# Mutants of a minibinder designed against methylated-DNA--[protein]-cysteine S-methyltransferase

The target is methylated-DNA--[protein]-cysteine S-methyltransferase from Micromonosporaceae.

Target sequence: MMRHSTMDTPAGAFTAVVSDGGAVRAAGFTTDVGGLLRLVHPELAGETRPVADLGAVSAAVRCYLDGDLAALDEVPVEQRTGGAFMAHAWQVMREIKPGAPVTYTQFAELAGRPAAVRAAAAACARNPVALFVPCHRVLRIDGTLGGYRWGLDVKAWLLEHERH

Starting binder sequence: SESRREALIELMRELIEELLEALKKGADDEEKEDFRRMFLEDDDPDPIVLLEAFIIVMDDIADNGELDEETYAEFRARAEAILRELKELEAQ

Predicted structure:
């Protein structure tokens, strides 16, 4: 059975949903657990119960918020998609370092399809695991934010937090 | 010809609109608007590049259960046919 927990952050309420084994399957800046569960691939979907704390996962988020920007790197993530590009794009996204955002064009290049900027943007938009898979680190070439499922104010906060 | 190219672009746009309307799950309004902006609101897209990206996204949508298998198969076949003909026109 999956578990979920919501914590307050300076960017708003943050909810993570983890597998029985402790891997993050969904995360977002929301209190809407049902909405998060709809982002989980059907083969990974299931029941979840609320808990006060997700242990090592919640501790890693607190460390990140306290300024240890690499604290999330080792948190296991479990995502599923039928497309090879989408799966690879999410893996590459985790390699984008805090404080070193890339453009959508650069991200498409890193994901192995430099002409597929729109598909790279779709990988960001369809990311079920905010923060741990850092789609907030992908920007437009002119430095503007582009989009973010959880709001551009949250994206801006995360980017500013990571500058330090 | 340019007339045929324009007809293919219209078929492509029609297919993209149909996919948006065929989505089963309650994809939120922002997600649908992002998709519309990405695929339908570009002034002068390269239709081959756009359609290739659209196929990647459609495959993910279908795998995630947001589109029934029969509709996906129809849309995928239509997209491939449009893509093939666009590539043939460009090669002339």
């Amino acid at each position: 059975m999956m578990r979920h927990s919501t914590m307050d952050t300076p960017a708003g309420a943050f909810t993570a949903v983890v597998s029985d084994g402790g891997a993050v399957r969904a995360a977002g800046f929301t209190t809407d657990v049902g909405g998060l569960l709809r982002l989980v691939h059907p083969e990974l979907a299931g029941e979840t119960r609320p808990v006060a704390d997700l242990g090592a996962v919640s501790a890693a988020v607190r460390c990140y918020l306290d300024g240890d920007l690499a604290a999330l790197d080792e948190v296991p993530v479990e995502q599923r998609t039928g497309g090879a590009f989408m799966a690879h794009a999410w893996q590459v996204m985790r390699e984008i370092k805090p404080g070193a955002p890339v453009t959508y064009t650069q991200f498409a290049e890193l994901a192995g399809r430099p002409a597929a900027v729109r598909a790279a943007a779709a990988a960001c938009a369809r990311n079920p695991v905010a923060l741990f898979v850092p789609c907030h680190r992908v920007l437009r070439i002119d430095g503007t934010l582009g989009g973010y499922r959880w709001g551009l104010d949250v994206k801006a906060w995360l980017l500013e937090h990571e500058r330090h | 010809s340019e007339s045929r190219r324009e007809a293919l672009i219209e078929l492509m746009r029609e297919l993209i609109e149909e996919l948006l309307e065929a989505l089963k799950k309650g994809a939120d309004d922002e997600e649908k608007e992002d998709f519309r902006r990405m695929f339908l609101e570009d002034d002068d897209p390269d239709p081959i590049v756009l359609l290739e990206a659209f196929i990647i996204v459609m495959d993910d949508i279908a795998d995630n259960g947001e589109l029934d298998e029969e509709t996906y198969a129809e849309f995928r076949a239509r997209a491939e046919a449009i893509l093939r003909e666009l590539k043939e026109l460009e090669a002339q």

All structures and effects described here are computed predictions, and none has been measured in the laboratory.

1. Glu31Trp, in the binder's second helix, is predicted to stabilize the complex relative to the starting design, which is the first reference. The glutamate forms salt bridges with target Arg126 and Arg149, whereas the tryptophan lies against Ala122, Ala125 and Arg126 on a target helix. Alanines leave a shallow nonpolar surface, and covering it with a broad ring plausibly outweighs the lost charge pairing. Elsewhere, binder Val57 gains contact with target Ala122, while binder Ala53 eases away from target Arg118 and Ala119. The mutant becomes the reference.

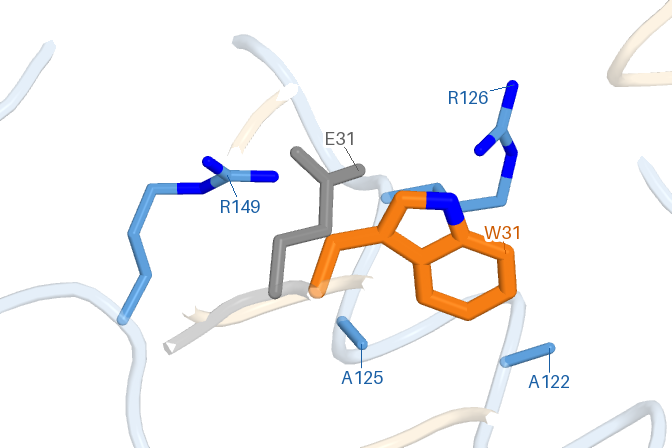
Glu31Trp near target Ala122, Ala125, Arg126 and Arg149, with the old side chain in gray, the new one in orange and target residues in blue. Only one of the repeated predictions is pictured each time, with dashes for its possible hydrogen bonds; a bond that most other predictions lack is treated as absent in the text.

2. With Asn64Tyr, in the binder's third helix, computed binding goes up. The asparagine only grazes the target around His41, Pro42 and Arg80. The tyrosine rests against loop residues His41 and Pro42 and hydrogen-bonds to the backbone of Arg80, and binder Val57 also gains contact with target Ala119. A longer side chain with an aromatic face and a polar tip seems well suited to spanning these target loops. Tyr64 joins Trp31 in the reference.

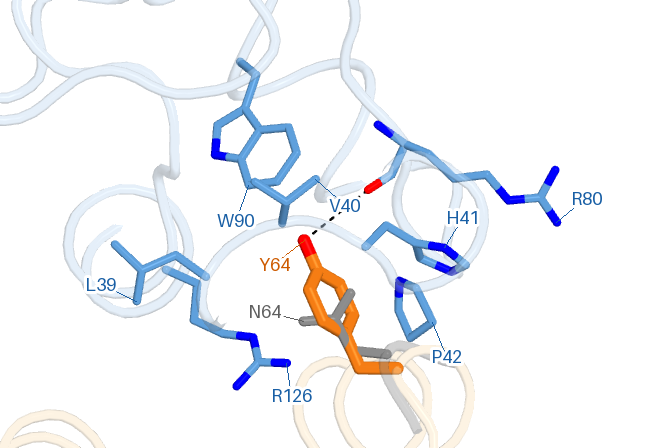
Asn64Tyr shown with target residues including His41, Pro42 and Arg80.

3. Ala53Phe, also in the third helix, is predicted to destabilize the complex severely. The alanine sits in marginal contact with target Arg118 and Ala119, and the phenylalanine mutant cannot be placed on the target reliably. The likely explanation is that the helices approach too closely here to admit a benzyl group. The reference keeps Ala53.

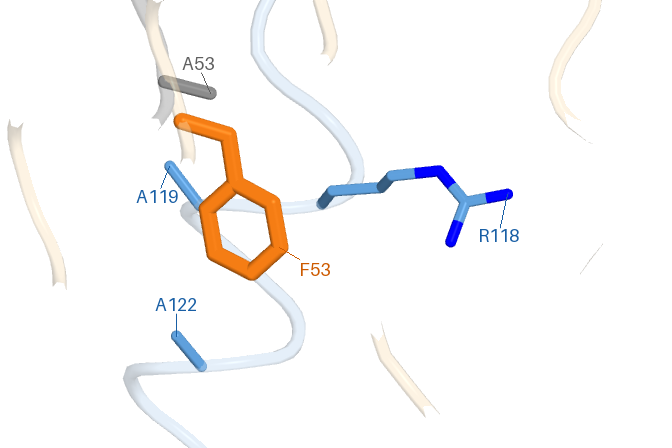
Ala53Phe beside target Arg118, Ala119 and Ala122.

4. Computed binding goes down sharply with Asp28Glu, in a binder loop. Both acids form a salt bridge with target Arg149, and the one contact lost is between binder Val57 and target Ala119. The extra methylene might shift the binder as the charges pair, but the contacts do not account for so large an effect. The mutation is not retained.

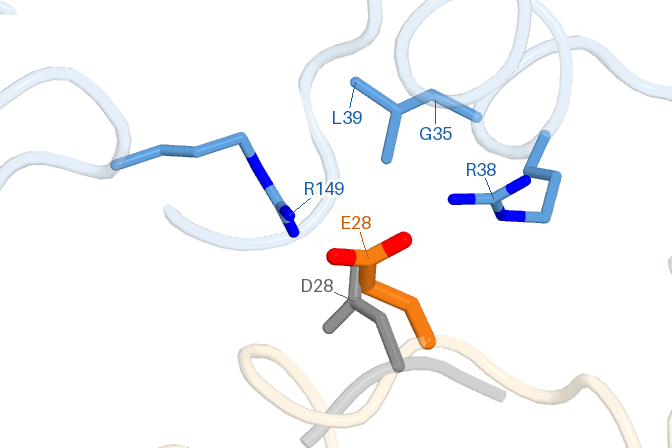
Asp28Glu with target Arg38, Leu39 and Arg149.

5. The double mutant Asp42Gln/Ala53Gly is predicted to be much less stable in complex than the reference. In the loop after the binder's second helix, the salt bridge from Asp42 to target Arg118 gives way to simple packing by a neutral glutamine. Gly53 keeps only a faint contact with target Ala119, and binder Glu30 stops packing against target Arg149. Both the loss of charge and the flexibility of glycine within a helix could contribute, and their effects cannot be separated. Neither mutation is kept.

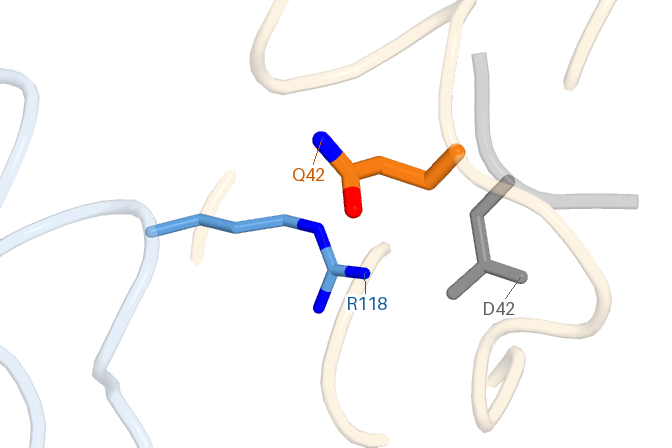
Asp42Gln next to target Arg118.

6. Tyr64Ile causes a large drop in computed binding. The tyrosine contacts target His41, Pro42 and the Arg80 backbone, while the isoleucine mutant has no dependable binding geometry. Isoleucine lacks both the ring and the hydroxyl. Since the original asparagine did allow a defined complex, the branched nonpolar side chain may also fit poorly in its own right. Tyr64 stays.

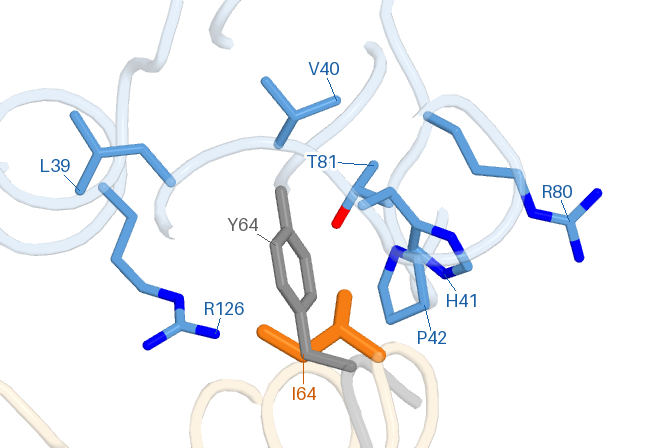
Tyr64Ile, superimposed on the reference pose, near target His41, Pro42 and Arg80.

7. Val57Leu, in the binder's third helix, is predicted to destabilize the complex strongly. Valine fits against target Ala119 and Ala122, but with leucine no trustworthy arrangement of the two proteins emerges. The mutation preserves nonpolar character, so length and shape are the probable cause: leucine reaches farther and may hold the helices apart. The reference is unchanged.

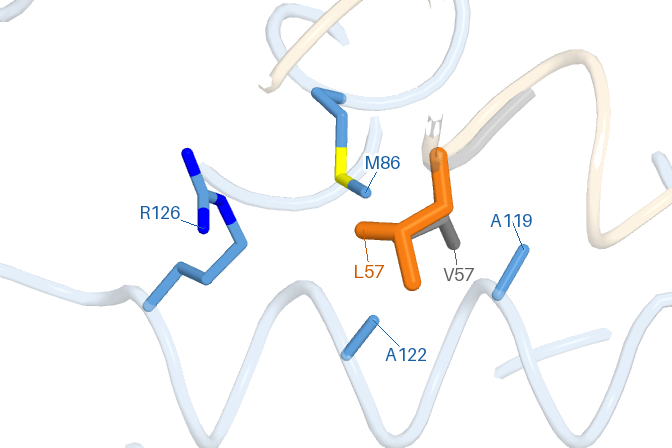
Val57Leu, overlaid on the reference pose, with target Met86, Ala119, Ala122 and Arg126.

8. Ala53Ser is predicted to stabilize the complex. Where the alanine merely brushes target Arg118 and Ala119, the serine packs against both and hydrogen-bonds to the Ala119 backbone. Backbone NH groups near the start of a helix often lack partners, and a small hydroxyl may satisfy one here without the crowding inferred for phenylalanine. Ser53 is carried forward with Trp31 and Tyr64.

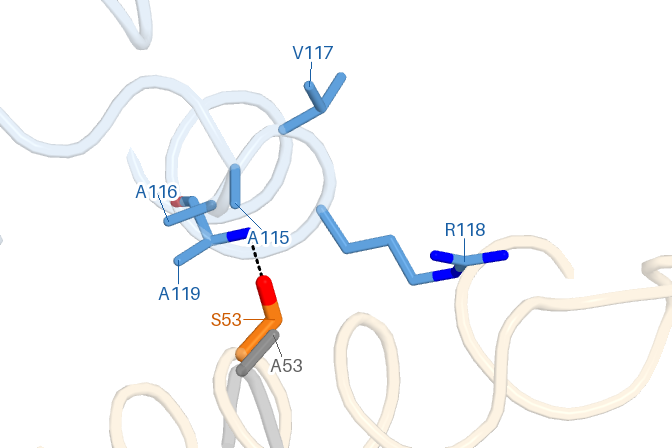
Ala53Ser beside the target segment from Ala115 to Ala119.

9. With Asp42Arg, computed binding goes down steeply. The salt bridge to target Arg118 is replaced by a positive charge close to target Arg118 and Arg140. Binder Ser53 also loses its hydrogen bond to the target Ala119 backbone, although binder Val49 gains contact with target Ala115. Repulsion is the likely cause, and a preference for an acid here would also fit mutant 5. Asp42 is retained.

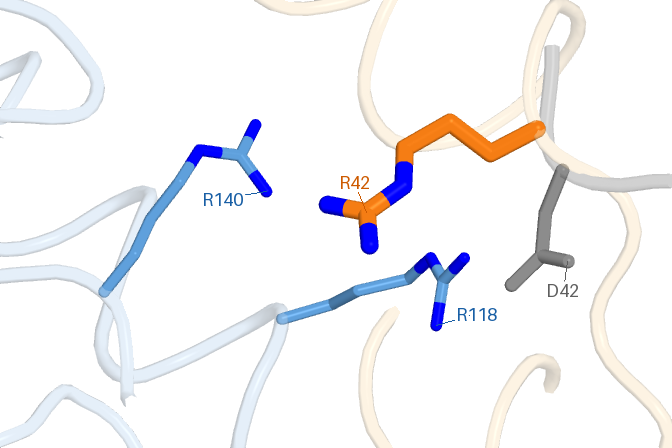
Asp42Arg with target Arg118 and Arg140.

10. Together, Met38Phe and Phe39Ile in the binder's second helix are predicted to destabilize the complex greatly. Met38 packs against target Ala121 and Ala122 and makes a backbone hydrogen bond to Arg118; Phe38 keeps only the Ala121 contact. Ile39 lies against target Arg118, as Phe39 does. Binder Glu30 loses its packing and salt bridge with target Arg149, and binder Asp34 leaves target Ala125, while binder Val49 gains target Ala115. These changes suggest that the second helix sits differently, perhaps because of the rigid ring at position 38, but neither mutation is tested alone. Both are discarded.

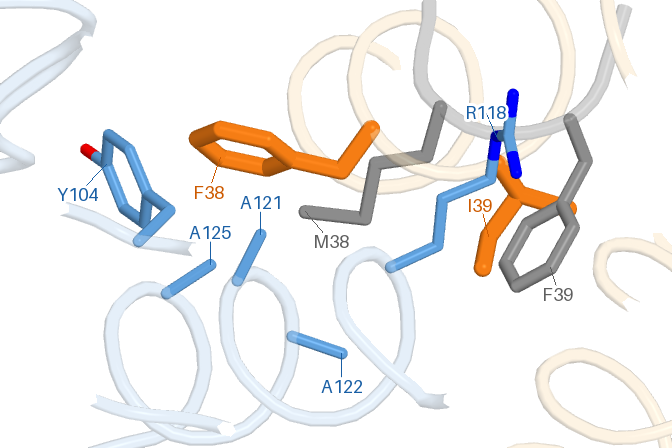
Met38Phe and Phe39Ile near target Arg118, Ala121, Ala122 and Ala125.

11. Computed binding falls far below the reference for Asp60Gly/Tyr64Leu, both in the third helix. Asp60 hydrogen-bonds to target Thr81 and the Gly82 backbone, contacts Met86 and forms a salt bridge with Arg126. Glycine has no side chain to do this, and leucine lacks the ring and hydroxyl that Tyr64 presents to the target loops. The mutant's position on the target is uncertain, and either mutation could be responsible. The reference stands.

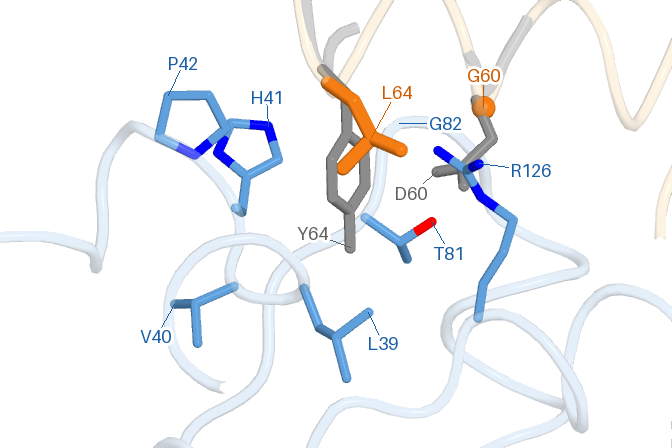
Asp60Gly and Tyr64Leu, placed on the reference pose, with target His41, Pro42, Thr81, Gly82 and Arg126.

12. The pair Ala27Val/Val49Ala is predicted to stabilize the complex. Binder loop residue 27 has no persistent target contact in either form. In the third helix, Val49 skims target Ala115 and Arg118, and Ala49 skims only Ala115. The gains lie farther along that helix, where binder Ile56 now contacts target Met86 and binder Asp63 forms a salt bridge with target Arg80. A small repositioning of the helix may be involved, but the local contacts do not explain the result or single out either mutation. Both enter the reference.

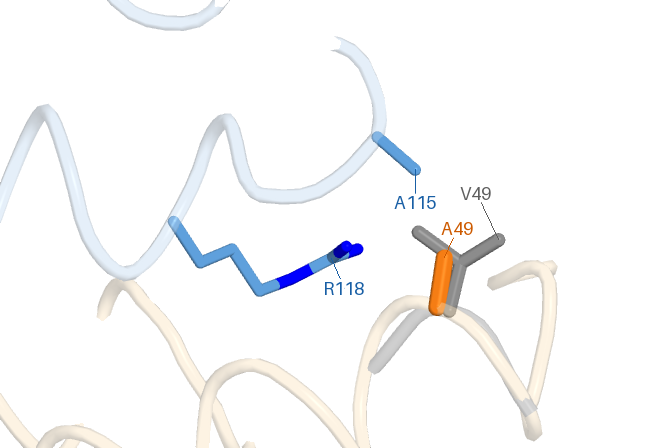
Val49Ala beside target Ala115 and Arg118.

13. Glu30Phe/Met38Ile, in the second helix, leaves computed binding essentially unchanged. Phe30 gives up the glutamate's salt bridge with target Arg149 but still packs against that residue and also reaches target Tyr148. Ile38 preserves the methionine's backbone hydrogen bond and its contacts with target Ala121 and Ala122, and adds packing against Arg118. Each mutation may be neutral, or their effects may cancel. The reference keeps Glu30 and Met38.

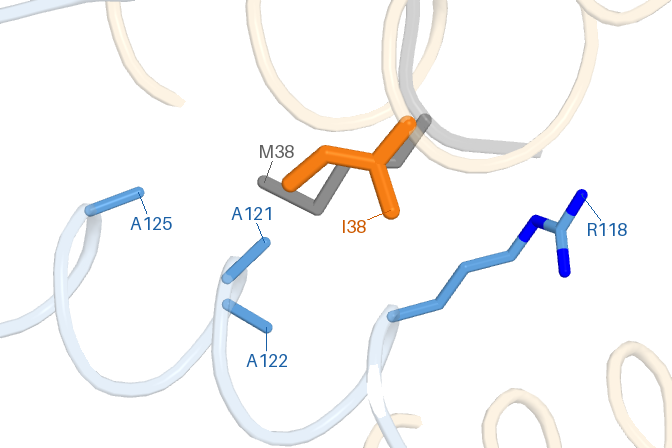
Met38Ile with target Arg118, Ala121, Ala122 and Ala125.

14. Computed binding goes down with Glu66Arg, in the loop after the binder's third helix. The glutamate pairs with target Arg126, whereas the arginine makes only a glancing contact with target Arg38. The second helix loosens too: binder Glu30 loses its salt bridge with target Arg149, and binder Trp31 and Asp34 lose contact with target Ala122 and Ala125, respectively. As at binder position 42, a positive charge seems ill suited to an arginine-rich surface. Glu66 remains.

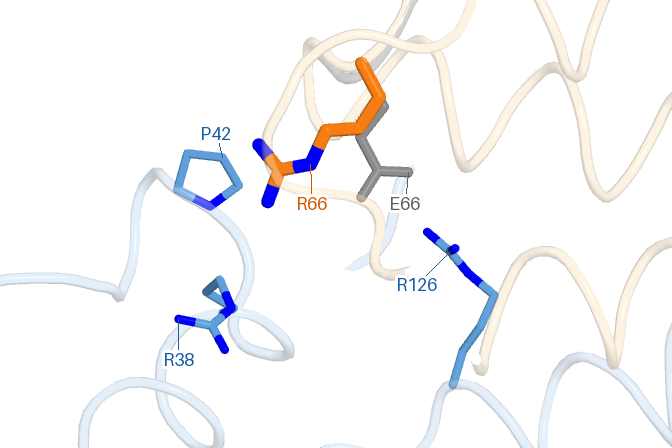
Glu66Arg near target Arg38, Pro42 and Arg126.

15. Ser53Asn combined with Tyr64Asn is predicted to destabilize the complex. Asn53 extends the serine's hydrogen bonding to the backbone of target Ala115, Val117 and Arg118 as well as Ala119, and packs against Ala116 and Arg118. Asn64 gives up the tyrosine's packing on target His41 and Pro42 and its bond to Arg80. Binder Glu30, Ile56 and Asp60 also lose packing on target Arg149, packing on Met86 and a hydrogen bond to Gly82, respectively. Reversing the gain of mutant 2 is a plausible cause, and the effect of Asn53 alone is unknown. Neither mutation is adopted.

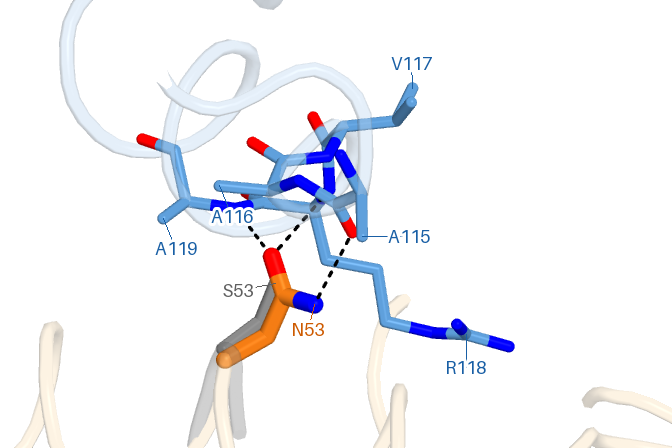
Ser53Asn beside target residues Ala115 to Ala119.

The best design overall is mutant 12, which carries Ala27Val, Glu31Trp, Val49Ala, Ala53Ser and Asn64Tyr. Its computed binding is far above that of the starting design, and its interface is modelled with confidence.

Final binder sequence: SESRREALIELMRELIEELLEALKKGVDDEWKEDFRRMFLEDDDPDPIALLESFIIVMDDIADYGELDEETYAEFRARAEAILRELKELEAQ

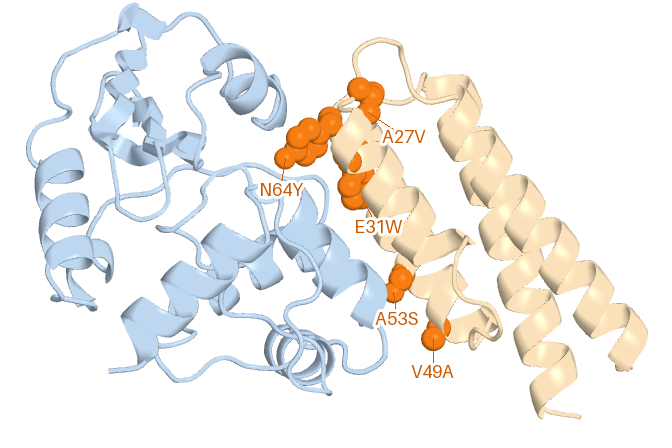
The final complex, with the target in pale blue, the binder in pale orange and side chains that differ from the start as orange spheres.

Against this target, the predictions favor a binder that covers the alanine-rich helix and meets the surrounding arginines with acids. Tryptophan at binder position 31 covers target Ala122, Ala125 and Arg126, and tyrosine at 64 links target His41 and Pro42 with the Arg80 backbone. Close to target Ala119, compact side chains are favored: valine at binder position 57, and serine at 53 for its backbone hydrogen bond. Binder Met38, Phe39, Leu50 and Ile56 supply further nonpolar packing, with isoleucine at 38 tolerated alongside Phe30. Among the binder's acids, Asp42 pairs with target Arg118, Asp60 and Glu66 with Arg126, Asp28 and Glu30 with Arg149, and Asp63 with Arg80. Not every salt bridge is needed, since the one at position 31 is better exchanged for aromatic packing. The predictions argue against arginine at binder positions 42 and 66, phenylalanine at 53, leucine at 57, isoleucine at 64, and even the lengthening of Asp28 to glutamate.